Client: The target is the CZB domain-containing protein from Ferrimonas balearica.

Target sequence: MHGAIERNAELGFIETVKMDHLSWKATVYRAAVSGKAEGDMGDHTTCRLGQWYYCGDGRKYHIGKAEFAALEAPHKAVHEFGVAALEAVAEGKPAGSLLLAMEEASDALMQGLDRLVQS

Starting binder: MSKEERLRIISQYLDAYIAVAAMMLDEKEPAIRILELLKRFIANNPDFADHRDEIDRTIERIKQ

In silico complex, binder last:
Amino acid sequence: MHGAIERNAELGFIETVKMDHLSWKATVYRAAVSGKAEGDMGDHTTCRLGQWYYCGDGRKYHIGKAEFAALEAPHKAVHEFGVAALEAVAEGKPAGSLLLAMEEASDALMQGLDRLVQS
Amino acid sequence: MSKEERLRIISQYLDAYIAVAAMMLDEKEPAIRILELLKRFIANNPDFADHRDEIDRTIERIKQ
């Protein structure tokens, strides 16, 4: 297993990507209320968590762990439901259930990240 | 990340949920459930006790 320095850096990184997703969701909410699209919102592969997961230290140190594998679906769902909510707003359609699904996925992602760092 | 930056990001996120209430007036149940999840997210964290009270007030306003 990693030494104490690598573990502390990983805990700091996990907090950072949790904050990234709060910022991302805040952008979704602001865009939904204003009716104005933000620029490219990206997808779950372009954010720092996605890069860590598919191409970086997450994959390197955690591939094969059930707690790591469990992160992908809720992470992808956050981005997909958030973008779908913005698309619904742009079309004048209700977005409430899509925003709820985004928040449910986000809660699952946050809990999943906590379980990974505890394992 | 500094504590100050973390608190700013969380505060901006929490402030965004007030805007959700205005958008979701005809969708009260999803709005309330989002706010319940948000309250759970900050549960028992003393840094955000005031935000938890604001979330409770917002839920009650939506129910009216």
């Amino acid at each position: 297993m990693h030494g104490a320095i690598e573990r502390n850096a990983e805990l700091g990184f996990i907090e950072t990507v949790k904050m990234d997703h709060l910022s991302w969701k805040a952008t979704v909410y602001r865009a939904a209320v204003s009716g104005k699209a933000e620029g490219d919102m990206g997808d779950h592969t372009t954010c720092r968590l996605g890069q860590w997961y598919y191409c970086g230290d997450g994959r390197k140190y955690h591939i094969g762990k059930a707690e790591f594998a469990a992160l992908e679906a809720p992470h992808k769902a956050v981005h997909e439901f958030g973008v779908a909510a913005l698309e619904a707003v742009a079309e004048g359609k209700p977005a409430g259930s899509l925003l709820l699904a985004m928040e449910e996925a986000s809660d699952a992602l946050m809990q999943g990240l906590d379980r990974l760092v505890q394992s | 990340m500094s504590k100050e930056e973390r608190l700013r990001i969380i505060s901006q996120y929490l402030d965004a949920y007030i805007a959700v209430a205005a958008m979701m007036l005809d969708e009260k149940e999803p709005a309330i459930r989002i706010l319940e999840l948000l309250k759970r997210f900050i549960a028992n964290n003393p840094d955000f006790a005031d935000h938890r009270d604001e979330i409770d007030r917002t839920i009650e306003r939506i129910k009216q």

Consultant: All structures and binding effects here are computed estimates, with no experimental test behind them.

Client: The first step edits the binder's arginine 6 to methionine, glutamine 12 to glutamate and aspartate 47 to glutamate. What happens?

Consultant: This is expected to help, and the result becomes the incumbent. In the first helix, Met6 keeps arginine's packing on target Met19 and adds target Glu15. Neither new glutamate makes steady contact, but the binder's Glu27 gains a hydrogen bond to the backbone of target Ala95. No single edit can take the credit.

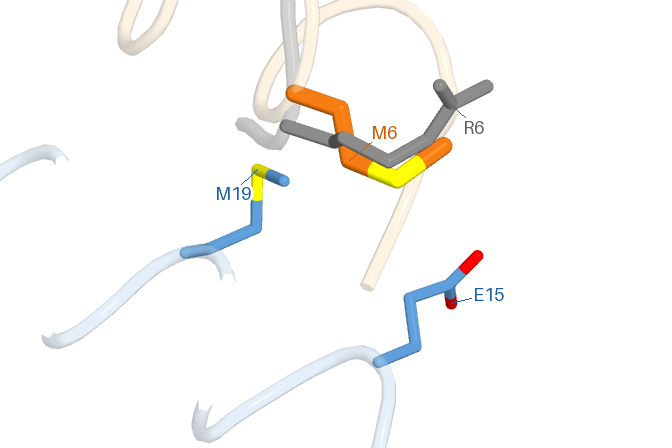
Arginine 6 to methionine beside target Glu15 and Met19, with the old side chain gray, the new one orange and target residues blue. The close-ups each come from a single predicted structure, whose polar contacts are dashed; the text follows the consensus of the predictions, so the two can differ.

Client: Alanine 16 to proline, with glutamate 27 to glutamine?

Consultant: The predicted effect is strongly negative. Pro16 trades target Ala26 for Tyr29 and Arg30, and may distort the first helix. In the loop, Gln27 keeps the backbone hydrogen bond to target Gly96 but loses Pro94 and Ala95.

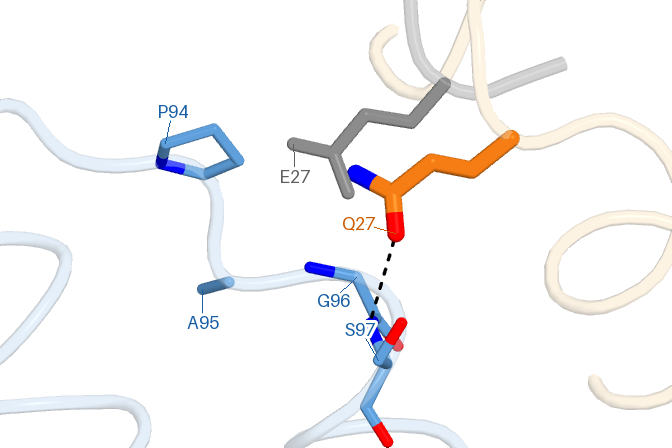
Glutamate 27 to glutamine, near target Pro94, Ala95, Gly96 and Ser97.

Client: Alanine 16 to leucine, proline 30 to tyrosine and phenylalanine 41 to tryptophan?

Consultant: These are expected to hurt. Leu16 adds target Arg30; in the second helix, Tyr30 adds target Ser97 and Leu100, while Trp41 stays on target Leu22. However, binder Tyr13 leaves target Tyr29 and the Ala95 bond disappears, so the extra bulk may disturb the fit.

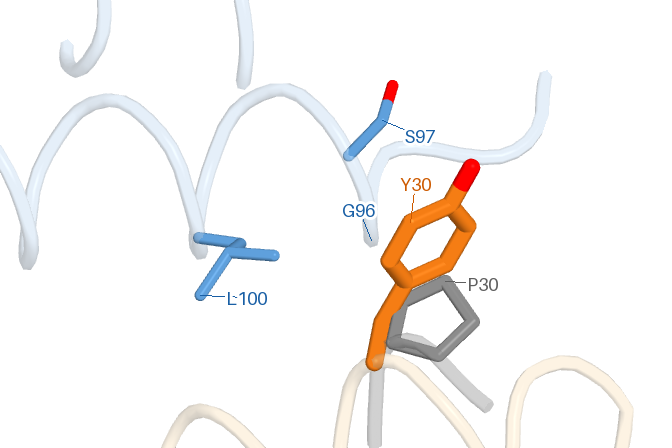
Proline 30 to tyrosine, beside target Gly96, Ser97 and Leu100.

Client: Isoleucine 9 to glycine and valine 20 to isoleucine?

Consultant: They are predicted to weaken binding greatly. Gly9 gives up most of the packing on target Met19, and glycine tends to loosen helices. Ile20, further along the first helix, meets target Tyr29 and Val33 just as valine does.

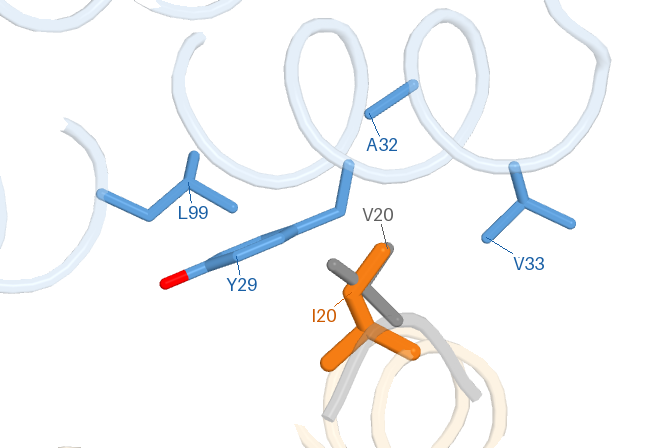
Valine 20 to isoleucine, among target Tyr29, Ala32, Val33 and Leu99.

Client: Tyrosine 17 to asparagine, glutamate 27 to glutamine and isoleucine 34 to phenylalanine?

Consultant: This set is expected to hurt badly. Asn17 adds hydrogen bonds to target Tyr29 and Glu103, and Phe34 reaches Tyr29 as well as Leu99 and Leu100. But Gln27 has no steady contact and binder Pro30 leaves target Gly96, so losing the loop's hold may outweigh the gains.

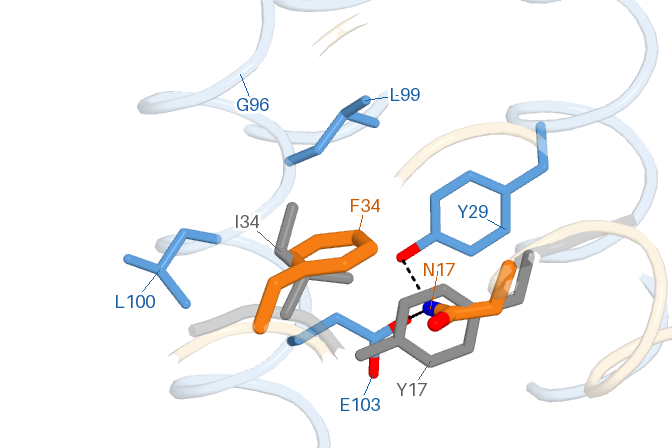
Isoleucine 34 to phenylalanine and tyrosine 17 to asparagine, near target Tyr29, Leu99, Leu100 and Glu103.

Client: Arginine 33 to tyrosine and phenylalanine 41 to isoleucine?

Consultant: The predicted effect is large and negative. Tyr33 still rests on target Leu100 but, being uncharged, cannot keep the salt bridge to Glu104. Ile41 stays on target Leu22, while binder Pro30 and Ile34 lose target Gly96 and Leu99, respectively.

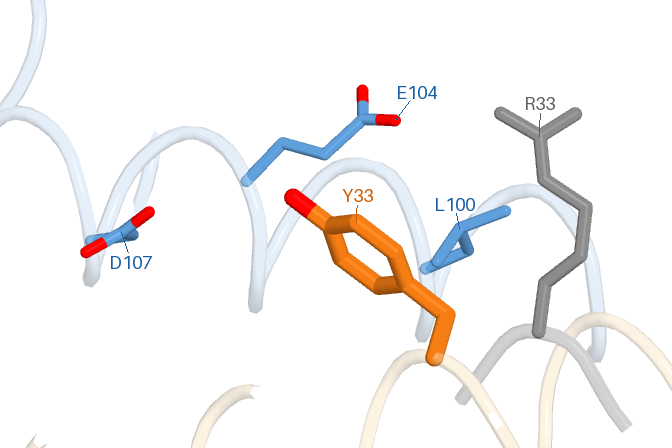
Arginine 33 to tyrosine, beside target Leu100, Glu104 and Asp107.

Client: Valine 20 to alanine and lysine 63 to arginine?

Consultant: The pair is predicted to strengthen binding greatly, and both edits enter the incumbent. Ala20 keeps target Tyr29 and lets go of Val33, while position 63, in the third helix, has no steady contact either way. The contacts don't explain the gain, though alanine suits helices better than valine.

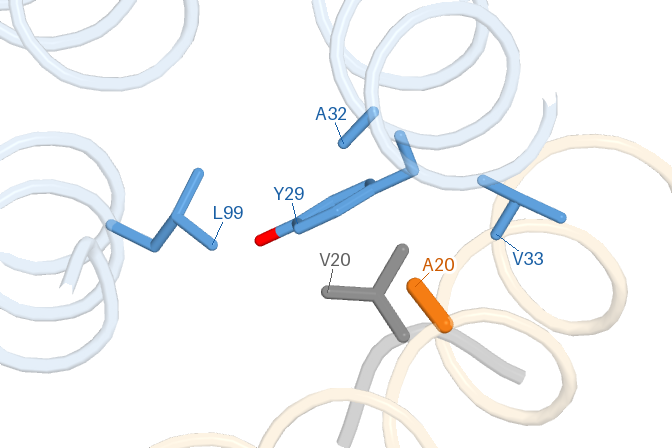
Valine 20 to alanine, among target Tyr29, Ala32, Val33 and Leu99.

Client: Alanine 20 to isoleucine and methionine 24 to leucine?

Consultant: These are expected to hurt considerably. Ile20 regains target Val33, but in the loop, Leu24 loses methionine's contact with target Leu99 and only grazes Gly96. Branched side chains may fit this corner poorly.

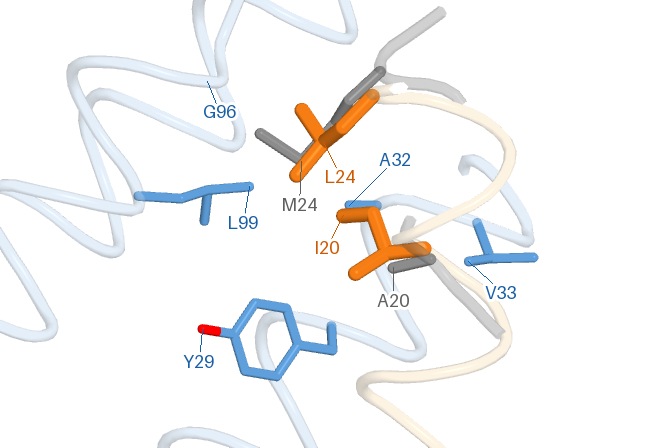
Alanine 20 to isoleucine and methionine 24 to leucine, near target Tyr29, Val33, Gly96 and Leu99.

Client: Alanine 16 to proline and arginine 33 to leucine?

Consultant: Binding is predicted to weaken sharply. No reliable bound arrangement emerges, so the new contacts are unknown. Proline may bend the helix facing target Ala26, and leucine cannot form a salt bridge with target Glu104.

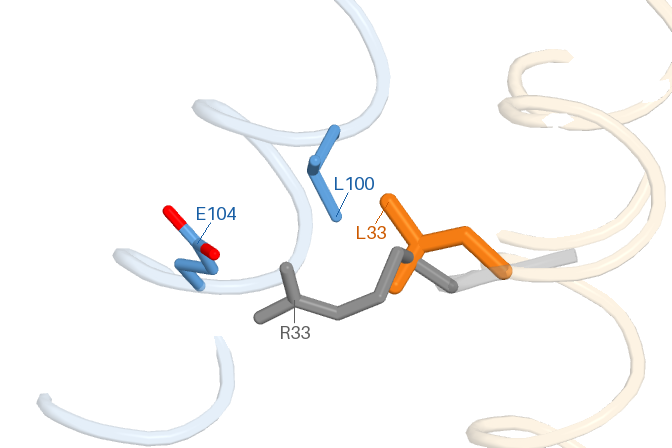
Arginine 33 to leucine, with the variant superimposed on the earlier design's pose, near target Leu100 and Glu104.

Client: Isoleucine 10 to leucine and leucine 37 to proline?

Consultant: The predicted effect is heavily negative. Position 10 touches the target only lightly either way. Pro37 exchanges faint contacts with target Leu100, Glu103 and Glu104 for packing on Asp107, but may kink the second helix. Binder Tyr13, Met24 and Pro30 also lose contacts.

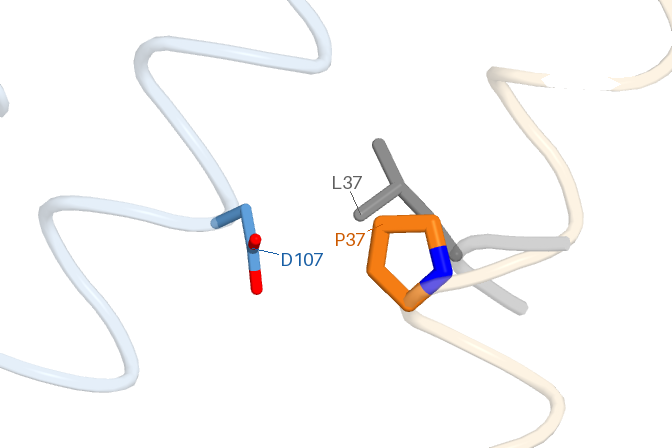
Leucine 37 to proline near target Asp107, with the old binder superimposed on the new pose.

Client: Tyrosine 13 to arginine, alanine 20 to glycine and leucine 37 to alanine?

Consultant: They are expected to hurt severely. The binder shifts, and tyrosine's packing on target Leu22, Lys25 and Tyr29 goes, along with its hydrogen bonds to Lys25 and Glu103. Arg13 instead meets target Ser23, Ala26 and Thr27, near the like charge of Arg30. Gly20 and Ala37 offer little contact.

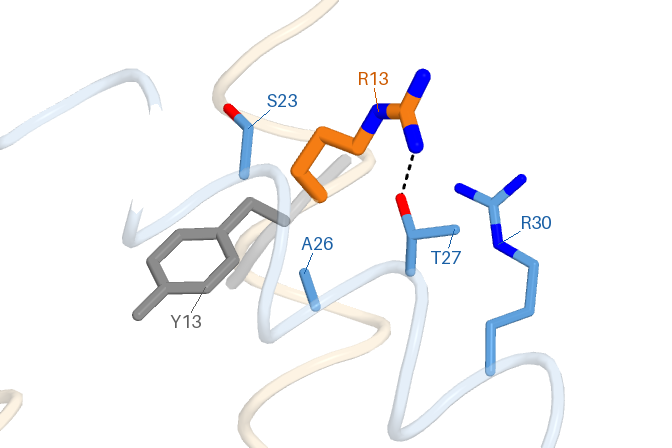
Tyrosine 13 to arginine near target Ser23, Ala26, Thr27 and Arg30, with the old binder superimposed on the new pose.

Client: Glutamate 4 to alanine and arginine 61 to glutamate?

Consultant: The predicted effect is neutral, so the incumbent stays. These positions, in the first and third helices, have no steady target contact before or after.

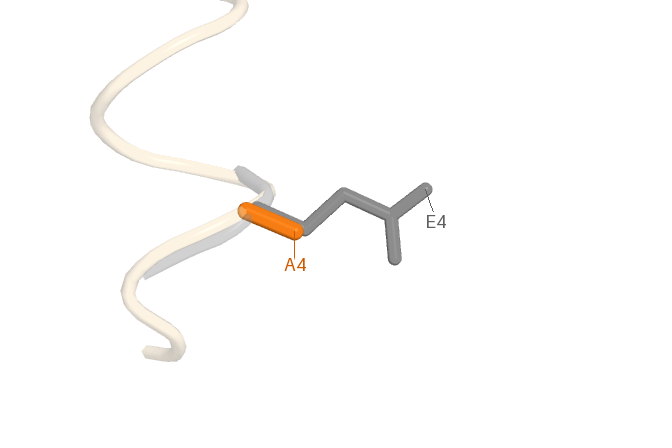
Glutamate 4 to alanine, with no target residue close enough to draw.

Client: Isoleucine 9 to leucine and leucine 37 to asparagine?

Consultant: These are predicted to weaken binding substantially. Leu9 loses target Met19, and Asn37 merely brushes target Glu103 and Asp107. Binder Met1 and Met6 lose contacts too, suggesting that isoleucine's shape helps seat this end of the helix.

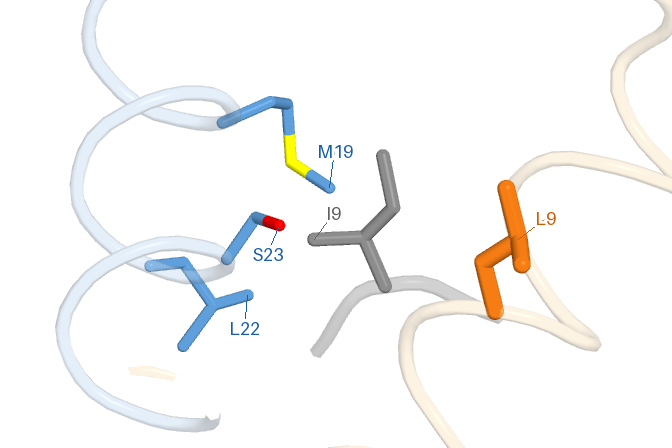
Isoleucine 9 to leucine, near target Met19, Leu22 and Ser23.

Client: Alanine 19 to phenylalanine and phenylalanine 41 to histidine?

Consultant: The predicted effect is strongly negative. Phe19 packs more fully on target Val33, but His41 leaves target Leu22 for Ser106 and a hydrogen bond to Asp107. Binder Met1 and Met6 again lose contacts. The new bond may be a poor exchange for hydrophobic packing.

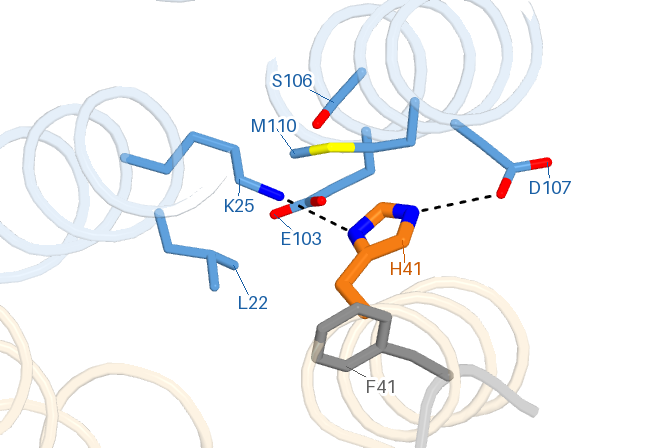
Phenylalanine 41 to histidine, near target Leu22, Ser106 and Asp107.

Client: Glutamate 12 to proline and alanine 20 to phenylalanine?

Consultant: This pair is expected to hurt a great deal. Pro12 loses a faint contact with target Ala26 and may strain the helix. Phe20 adds target Ala32, Val33 and Leu99, but binder Tyr13 comes off target Leu22.

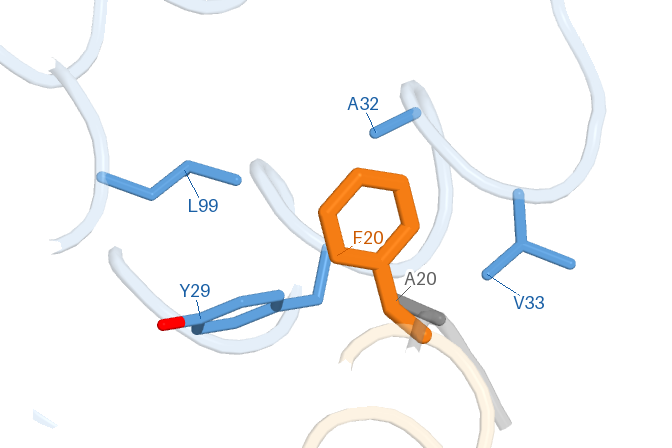
Alanine 20 to phenylalanine, among target Tyr29, Ala32, Val33 and Leu99.

Client: Lysine 3 to arginine, tyrosine 17 to threonine and leucine 37 to lysine?

Consultant: Binding is predicted to strengthen, and all three join the incumbent. Lys37 turns leucine's light contact into packing on target Glu103 and Glu104 and a salt bridge to Asp107. A positive charge suits this acidic patch and plausibly explains the gain, though it isn't isolated. Thr17 keeps target Tyr29, and Arg3 has no steady contact.

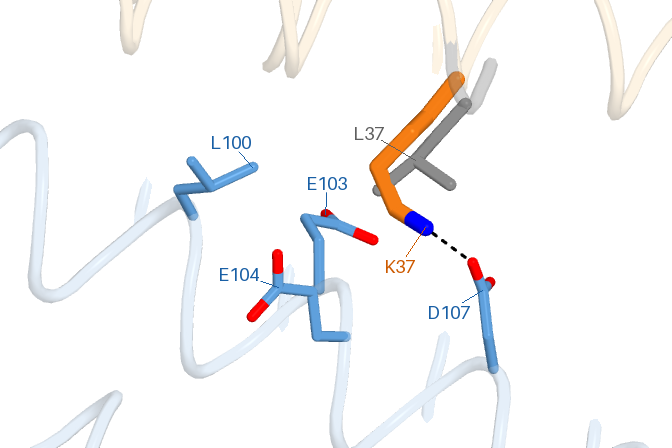
Leucine 37 to lysine, beside target Leu100, Glu103, Glu104 and Asp107.

Client: Alanine 19 to proline and isoleucine 34 to valine?

Consultant: Predicted binding is essentially unchanged, and neither is kept. Pro19 skims target Val33 as alanine does, so a helix can apparently tolerate proline here. Val34 keeps target Leu100 and trades Leu99 for Glu103.

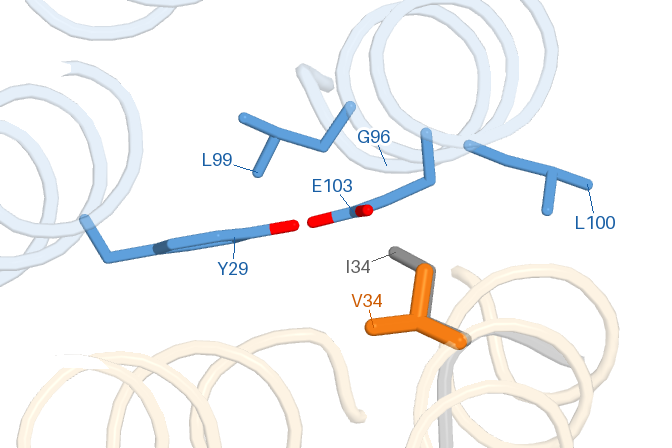
Isoleucine 34 to valine, near target Leu99, Leu100 and Glu103.

Client: Glutamate 12 to glutamine, alanine 20 to lysine and lysine 37 to arginine?

Consultant: The predicted effect is negligible, so the incumbent stands. Gln12 stays peripheral. Lys20 adds target Ala32, Val33 and Leu99, so a long, flexible side chain can apparently fit. Arg37 forms salt bridges to target Glu103 and Asp107 but approaches the like-charged Lys25, which may offset the benefit.

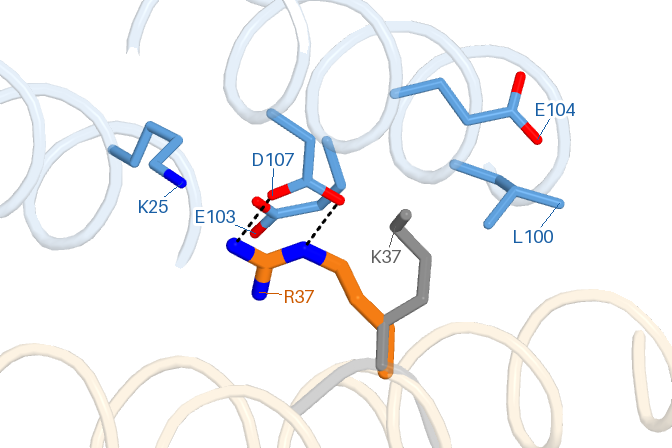
Lysine 37 to arginine, near target Lys25, Glu103 and Asp107.

Client: Which design comes out best?

Consultant: The incumbent, with Arg3, Met6, Glu12, Thr17, Ala20, Lys37, Glu47 and Arg63. Its modelled interface is confident, and it is predicted to bind far better than the starting design.

Final binder: MSREEMLRIISEYLDATIAAAAMMLDEKEPAIRILEKLKRFIANNPEFADHRDEIDRTIERIRQ

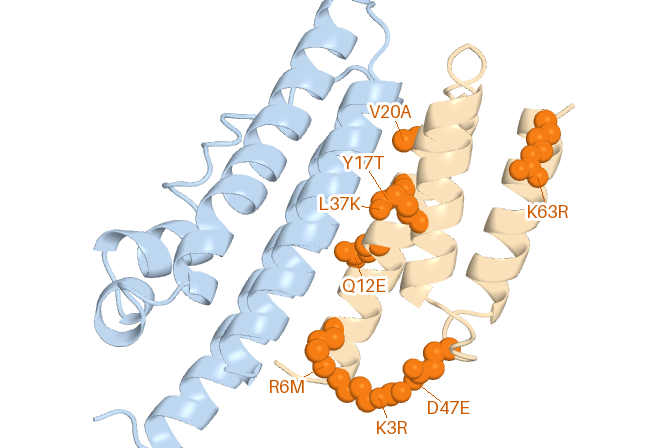
The final complex, with the target pale blue, the binder pale orange and side chains that differ from the start as orange spheres.

Client: What does this target want from a binder?

Consultant: The predictions favor hydrophobic packing on target Met19 from binder Met1, Met6 and Ile9, and on target Leu22 from Phe41. Binder Tyr13 combines ring packing with hydrogen bonds to target Lys25 and Glu103. Compact Ala16, Thr17 and Ala20 face target Ala26 and Tyr29. Binder Met24 and Ile34 cover target Leu99 and Leu100, while Glu27 holds the backbone of target Ala95 and Gly96. Target Glu104 and Asp107 favor long, positive side chains at binder positions 33 and 37.

Since the edits come in groups, the cautions are inferences: avoid proline at binder positions 12, 16 and 37, isoleucine or phenylalanine at 20, and giving up Ile9, Tyr13, Glu27, Arg33 or Phe41. Extra contacts alone do not reliably improve predicted binding.